# Shaping a nanobody interface against a DUF4240 protein

The target was a DUF4240 domain-containing protein from an unclassified Pseudofrankia, possibly a single domain of it.

Target sequence: MDEESWEAWVRRYGLRPAATDLGEVRDMVRAETALGWDADVELMRVGCVQLFNAGALADVLTVWGAKGANFDAHCSIDIQLLCGAGLDEVKTHLWAARAYSEEATKALEYLLECEAAGDFEDFTVERWSRAMADYYETS

Starting nanobody: EVQLVESGGGLVQTGGSLRLSCTASGSITKIDGMGWYRQVPGTQYELVAGILLFDGEKYEDSVKGRFTISRDNAKNTLYLQMNSLKPEDTGMYYCAGVFRGLREPSWGQGTQVTVSS

Co-folded model of the target and the binder:
């Protein structure tokens, strides 16, 4: 009753869900993204952290979609969360996908602008994963 | 800090038009999105129209075809052209902005729009 949806979600799956549970994470993130302005942004953000920790290139555009769901999502879902597989790896992945994905083109352009602005100074997957774990431990 | 200042609200007859403006000032970073929300008393804010970077224009269903959002990036200004106004459009209209590096949207103080019968 007092527990928020994102808290129950984290208790059930942890921040590093088992590989067999990642389908449910993807489904939840996509379902929230589809709600647009009505999305539960905190729940959706947790899902994006879980996908970041899993580090699959196939999930990059799922996280991008969530970031674009509404204004709160754009602010709360950091651009670095696309990069669980690594910054260079994600750039290469998006570059290849540009030929057949308008969303990959948009994501790559935004990512490159953020990189040029210094948003990836000191970025490593390990540092970001630890920062997310610390954030959710204090919540 | 970014400040958003709305103008252009007022009283208008049914069928009339108003043009709202929202100008961003202060320590402005790159604008990733701007939009207009309205509040019916006792309810949550409702998106009226917005532009999010690379996502195009979005309109609430009841205003499609009547309202047009546009942006002048050189002036950091968002416009809402409201045509064919109805009494149901009456409310407080707030500008909201999404600025790169800020962790929350910025909000204006609001401008009242009143549509008389």
């Amino acid at each position: 009753m007092d527990e928020e949806s994102w808290e129950a979600w984290v208790r059930r799956y942890g921040l590093r869900p088992a590989a067999t549970d990642l389908g449910e994470v993807r489904d939840m993130v996509r379902a929230e993204t589809a709600l647009g302005w009505d999305a539960d942004v905190e729940l959706m953000r947790v899902g994006c952290v879980q996908l970041f920790n899993a580090g699959a290139l196939a999930d990059v555009l799922t996280v991008w979609g969530a970031k674009g769901a509404n204004f709160d999502a754009h602010c709360s879902i950091d651009i670095q969360l696309l990069c669980g597989a690594g910054l260079d790896e994600v750039k290469t992945h998006l570059w290849a996908a540009r030929a057949y994905s308008e969303e990959a083109t948009k994501a790559l352009e935004y990512l490159l602008e953020c990189e040029a602005a210094g948003d990836f100074e000191d970025f490593t997957v390990e540092r970001w994963s630890r920062a997310m774990a610390d954030y959710y431990e204090t919540s | 800090e970014v400040q958003l200042v709305e103008s252009g609200g007022g009283l208008v007859q049914t069928g009339g038009s108003l043009r709202l403006s929202c100008t961003a000032s202060g320590s402005i970073t790159k604008i990733d999105g701007m939009g207009w929300y309205r509040q019916v008393p006792g309810t949550q804010y409702e998106l009226v129209a917005g532009i999010l970077l690379f996502d195009g224009e979005k309109y609430e269903d009841s205003v499609k075809g009547r309202f047009t959002i546009s942006r002048d990036n050189a002036k950091n200004t968002l416009y809402l052209q409201m045509n064919s106004l109805k009494p149901e459009d009456t409310g407080m209209y707030y500008c909201a902005g999404v600025f790169r590096g800020l962790r929350e949207p910025s909000w204006g103080q609001g401008t009242q729009v009143t549509v008389s019968s």

Residues are numbered sequentially along each chain, not by an antibody scheme. The site on the target comprised a mostly helical stretch from Trp64 to Asp78, a helical face from Lys106 to Cys114, and a loop bearing Trp37. Initially, the nanobody's binding loops (CDR1, CDR2 and CDR3) met the helical regions, while its framework lay against target Trp37.

Each round altered the best design so far and was compared with it. All structures and changes in binding described here were predicted by computation, and none was measured.

## Polar positions and the edges of the site

Round 1 made the substitution Gly50→Asp in CDR2, where glycine had no lasting contact with the target. The variant ranked about level with the start and was set aside. Asp50 only grazed target Phe71. Binder Asp55 gained a salt bridge to target Lys106 as binder Phe54 lost its backbone hydrogen bond there, and binder Trp107 replaced Leu47 against target Trp37. These exchanges may have cancelled out.

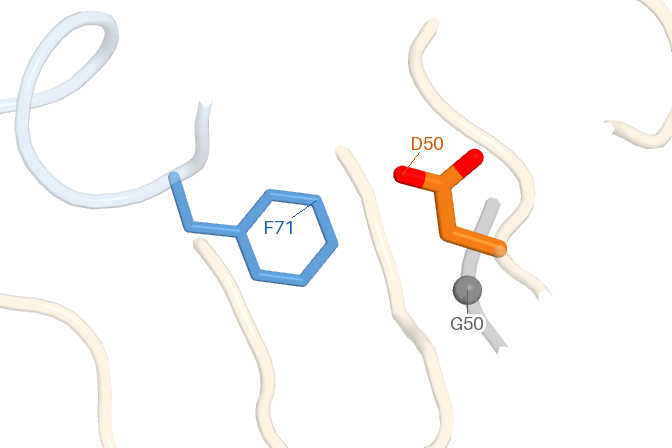
Gly50→Asp beside target Phe71, with the old side chain in gray, the new in orange and target residues in blue. Each close-up shows one of several predicted models, with close polar atoms joined by dashes; a bond that most other predictions lack is treated as absent in the text.

In round 2, Lys30→Leu replaced a CDR1 lysine that formed a salt bridge with target Glu113. It ranked worse, and Lys30 stayed. The variant could not be placed reliably on the target, but a plausible cause was that leucine offers no charge to pair with glutamate.

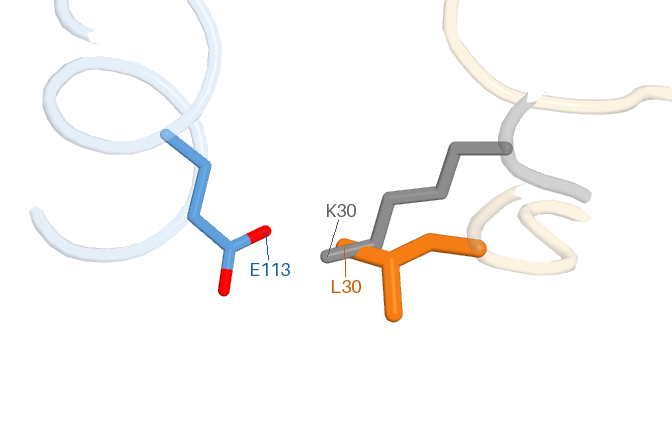
Lys30→Leu near target Glu113.

Round 3 combined Phe54→Gly in CDR2 with Arg103→Lys in CDR3. Phe54 had rested against target Lys106 and Tyr110, with a backbone hydrogen bond to the former, while Arg103 had brushed target Cys75. The pair came out ahead in the prediction, and both were carried forward. Gly54 made no persistent contact, whereas Lys103 formed a salt bridge with target Asp78. The new charge pair or the removal of a bulky ring could have helped, but their effects were not separated.

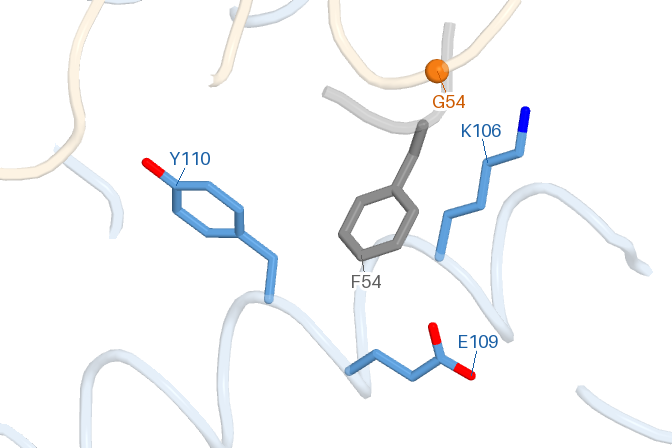
Phe54→Gly with target Lys106, Glu109 and Tyr110.

Round 4 tried Gly50→Asp on this new background, in which Gly50 still lacked a stable partner. The design ranked better, and Asp50 was kept. Its side chain now lay against target Phe71, perhaps filling space that glycine left empty. The contrast with round 1 suggested that its value depended on the surrounding loops.

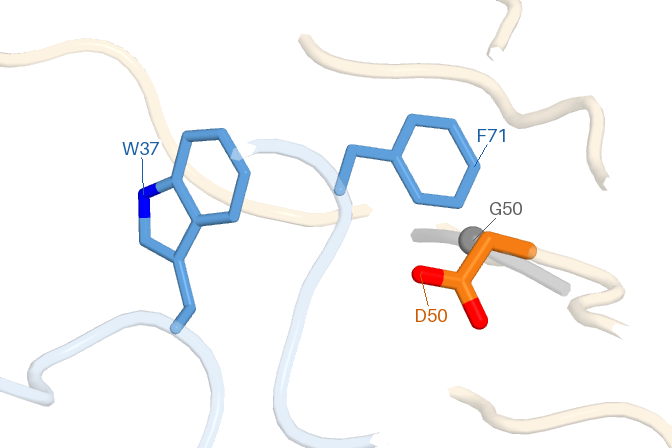
Gly50→Asp with target Trp37 and Phe71.

Round 5 introduced Glu104→Ser at a CDR3 position that only skimmed target Cys75. The ranking hardly moved, so Glu104 remained. Serine made the same marginal contact, suggesting that neither the length nor the charge of glutamate mattered much here.

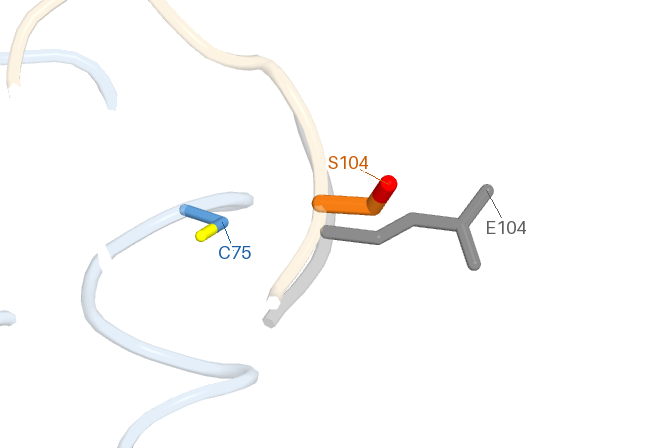
Glu104→Ser near target Cys75.

## Around target Phe71, His74 and Tyr110

In round 6, Leu52→Gly removed a CDR2 side chain that nestled against target Gly68, Phe71 and His74. The variant came out behind and was dropped. Gly52 held no contact, and neighboring Leu53 shifted from target Tyr110 toward target Asn70 and Phe71. Leu52 probably supplied nonpolar bulk that this rearrangement could not replace.

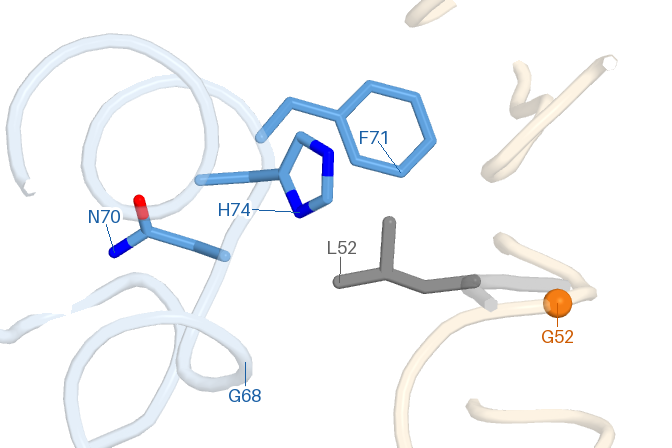
Leu52→Gly among target Gly68, Asn70, Phe71 and His74.

Round 7 paired Gly35→Ser in CDR1 with Gly97→Ser in CDR3. Both glycines had been just within reach of target Phe71. This design ranked far worse, and neither substitution was kept. Ser35 pressed against the ring, while Ser97 stayed at its fringe. Binder Asp32 lost its hydrogen bond and packing with target His74, and binder Tyr37 left target Trp37 for a hydrogen bond to target Asp72. Binder Leu47 gained contact with target Phe71, and Asp50 with target Trp37. Even small side chains may have crowded the ring and shifted the nanobody, although neither serine could be blamed alone.

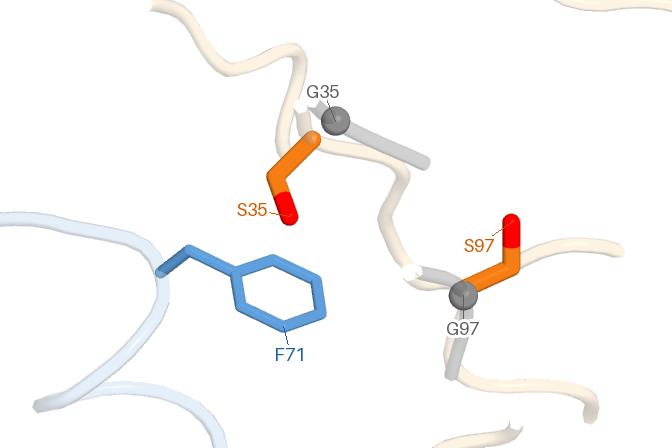
Gly35→Ser and Gly97→Ser around target Phe71, with the old binder laid onto the new pose.

Round 8 changed adjacent CDR2 residues through Leu52→Ile and Leu53→Asn. Leu52 had contacted target Gly68, Phe71 and His74, and Leu53 had lain against target Trp64, His74 and Tyr110. The prediction put the variant far behind, so both leucines stayed. No dependable model of the complex emerged. Isoleucine branches closer to the backbone than leucine and asparagine is polar, so either might have fitted this aromatic surface poorly.

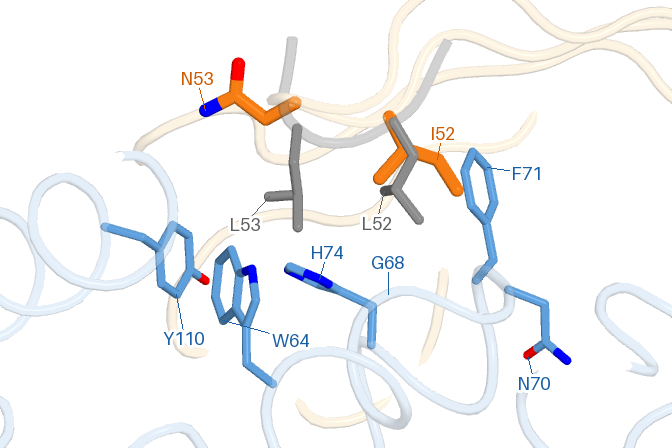
Leu52→Ile and Leu53→Asn with target Trp64, Gly68, Asn70, Phe71, His74 and Tyr110.

In round 9, Leu53→Tyr altered only the leucine facing target Trp64, His74 and Tyr110. The result was roughly a tie, and leucine was retained. Tyrosine kept the contacts with target Trp64 and Tyr110 but not His74. The position apparently tolerated a larger side chain that still offered a broad nonpolar face.

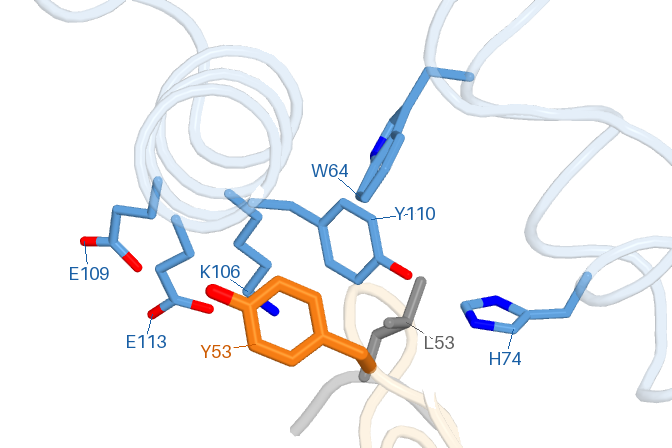
Leu53→Tyr with target Trp64, His74, Lys106, Glu109, Tyr110 and Glu113.

## From target Cys75 across Phe71 to Trp37

Round 10 tested Lys103→Ser in CDR3. In the model of the best design so far, this lysine made only glancing contact with target Cys75. Serine ranked worse and was not adopted. It touched the cysteine just as lightly, so the contacts did not explain the result. Lost attraction to target Asp78, the lysine's partner in round 3, was one possibility.

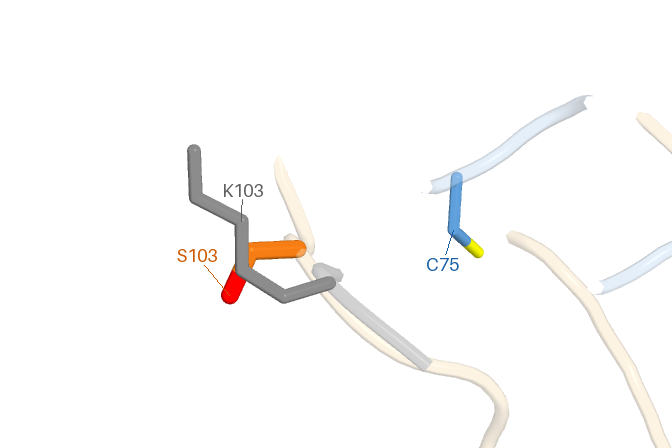
Lys103→Ser near target Cys75.

Round 11 made Pro105→Ile, replacing a CDR3 proline that sat against target Phe71 and Cys75. The variant ranked far better and became the best design so far. Ile105 kept only the contact with target Phe71, but the surroundings of target Trp37 changed. Binder Asp50 now hydrogen-bonded to it and lay against it, binder Lys58 joined in, and binder Tyr37 lost contact. Isoleucine is hydrophobic and lacks proline's backbone constraint, which may have let the nanobody settle more favorably around both rings.

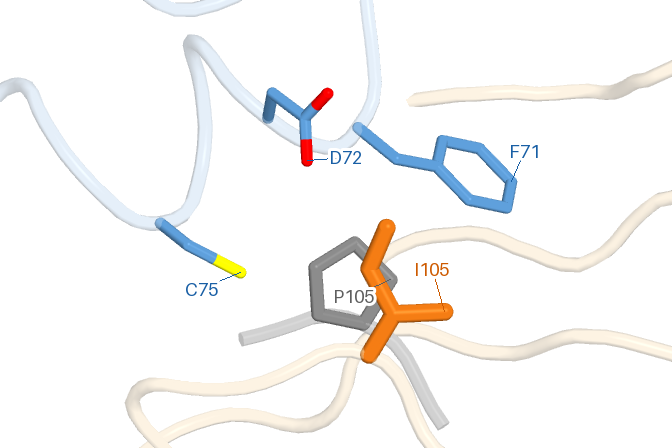
Pro105→Ile with target Phe71, Asp72 and Cys75.

Round 12 joined Gly35→Leu in CDR1 to Tyr59→Trp in CDR2. The old residues had lightly touched target Phe71 and Trp37, respectively. Together the substitutions came out far behind and were discarded. Leu35 contacted both rings, Trp59 found no stable partner, and binder Ile105 reached target Asp72. Binder Asp50 and Lys58 lost their packing against target Trp37. As in round 7, bulk at position 35 may have disturbed other contacts, but a cost from Trp59 could not be excluded.

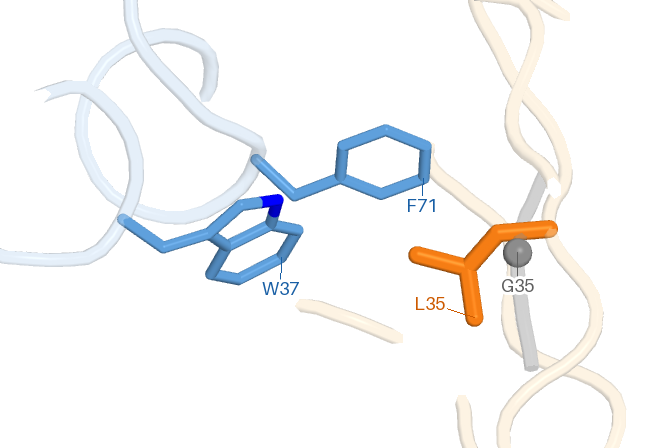
Gly35→Leu with target Trp37 and Phe71.

## CDR2 and CDR3 against the aromatic surface

Round 13 combined Leu53→Thr with Val98→Asn. Leu53 had met target Trp64, His74 and Tyr110, while Val98 in CDR3 had covered target Phe71 and His74. The design ranked far worse and went no further. Its position on the target was too uncertain for contacts to be read. Both substitutions put polar groups where nonpolar ones had faced rings, a likely cost that could not be divided between them.

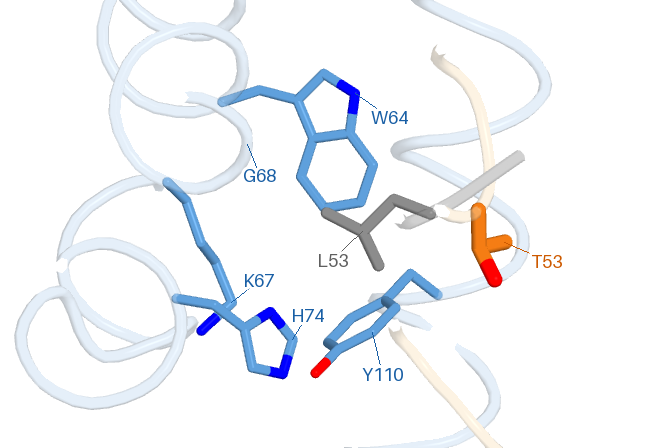
Leu53→Thr with target Trp64, Lys67, Gly68, His74 and Tyr110, the variant laid onto the earlier design's pose.

In round 14, Ile105→Leu exchanged a CDR3 residue resting on target Phe71 for its isomer. Leucine came out behind, so isoleucine stayed. The contact with the ring persisted, leaving no obvious explanation. Since leucine is also hydrophobic and free of proline's constraint, the particular branching of isoleucine probably mattered.

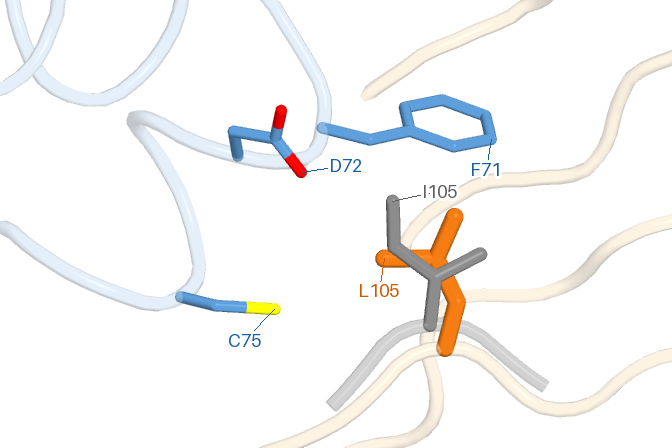
Ile105→Leu with target Phe71, Asp72 and Cys75.

Round 15 applied Asp50→Gly to the CDR2 aspartate that hydrogen-bonded to target Trp37 and lay against both it and target Phe71. The reversion ranked far worse, and Asp50 was retained. Glycine held neither ring. Binder Lys58 lost a hydrogen bond to the backbone of target Ala69, and binder Arg100 lost its hydrogen bond to target Tyr110 and salt bridge to target Glu113. Binder Lys30, Tyr37 and Arg100 gained packing against target Glu113, Phe71 and Cys114, respectively, evidently without compensating. In this background, Asp50 seemed to help position the whole interface.

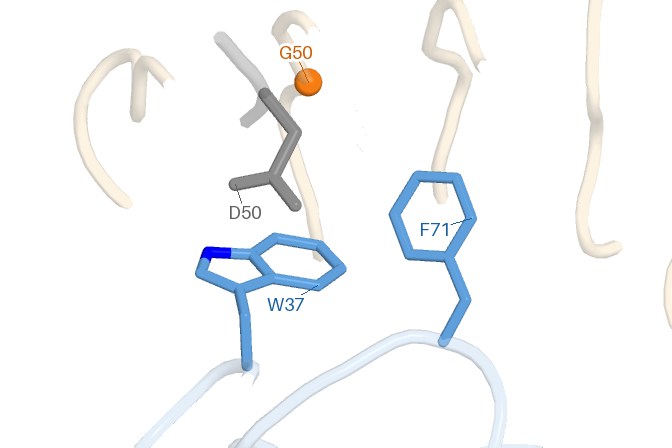
Asp50→Gly with target Trp37 and Phe71.

## The interface as a whole

The best design overall came from round 11 and carried Gly50→Asp, Phe54→Gly, Arg103→Lys and Pro105→Ile. It ranked far better than the start, and its interface was predicted with confidence.

Final nanobody: EVQLVESGGGLVQTGGSLRLSCTASGSITKIDGMGWYRQVPGTQYELVADILLGDGEKYEDSVKGRFTISRDNAKNTLYLQMNSLKPEDTGMYYCAGVFRGLKEISWGQGTQVTVSS

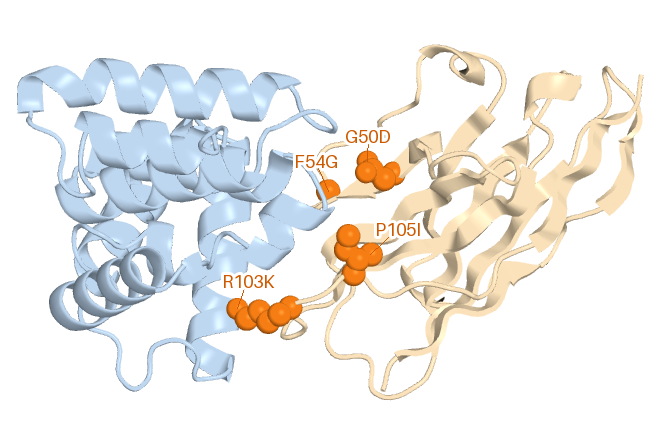
The final complex, with the target in pale blue, the binder in pale orange and side chains that differ from the start as orange spheres.

The predictions favored hydrophobic side chains over the target's aromatic residues. Binder Leu52 and Val98 covered target Phe71 and His74, and position 53 accepted leucine or tyrosine against target Trp64 and Tyr110. At binder position 105, isoleucine was preferred to proline or leucine. Once the accompanying substitutions were present, position 50 favored aspartate, which can accept a hydrogen bond from target Trp37.

Around this center, the favored design matched polar partners: binder Asp32 with target His74 and Tyr110, binder Lys30 and Arg100 with target Glu113, binder Asp55 with target Lys106, and binder Lys103 with target Asp78. The predictions argued against removing the binder's positive charge at 30 or 103, or its side chain at 50 or 52. On the less certain evidence of paired substitutions, they also argued against enlarging binder Gly35 and Gly97 or placing small polar residues at 53 and 98.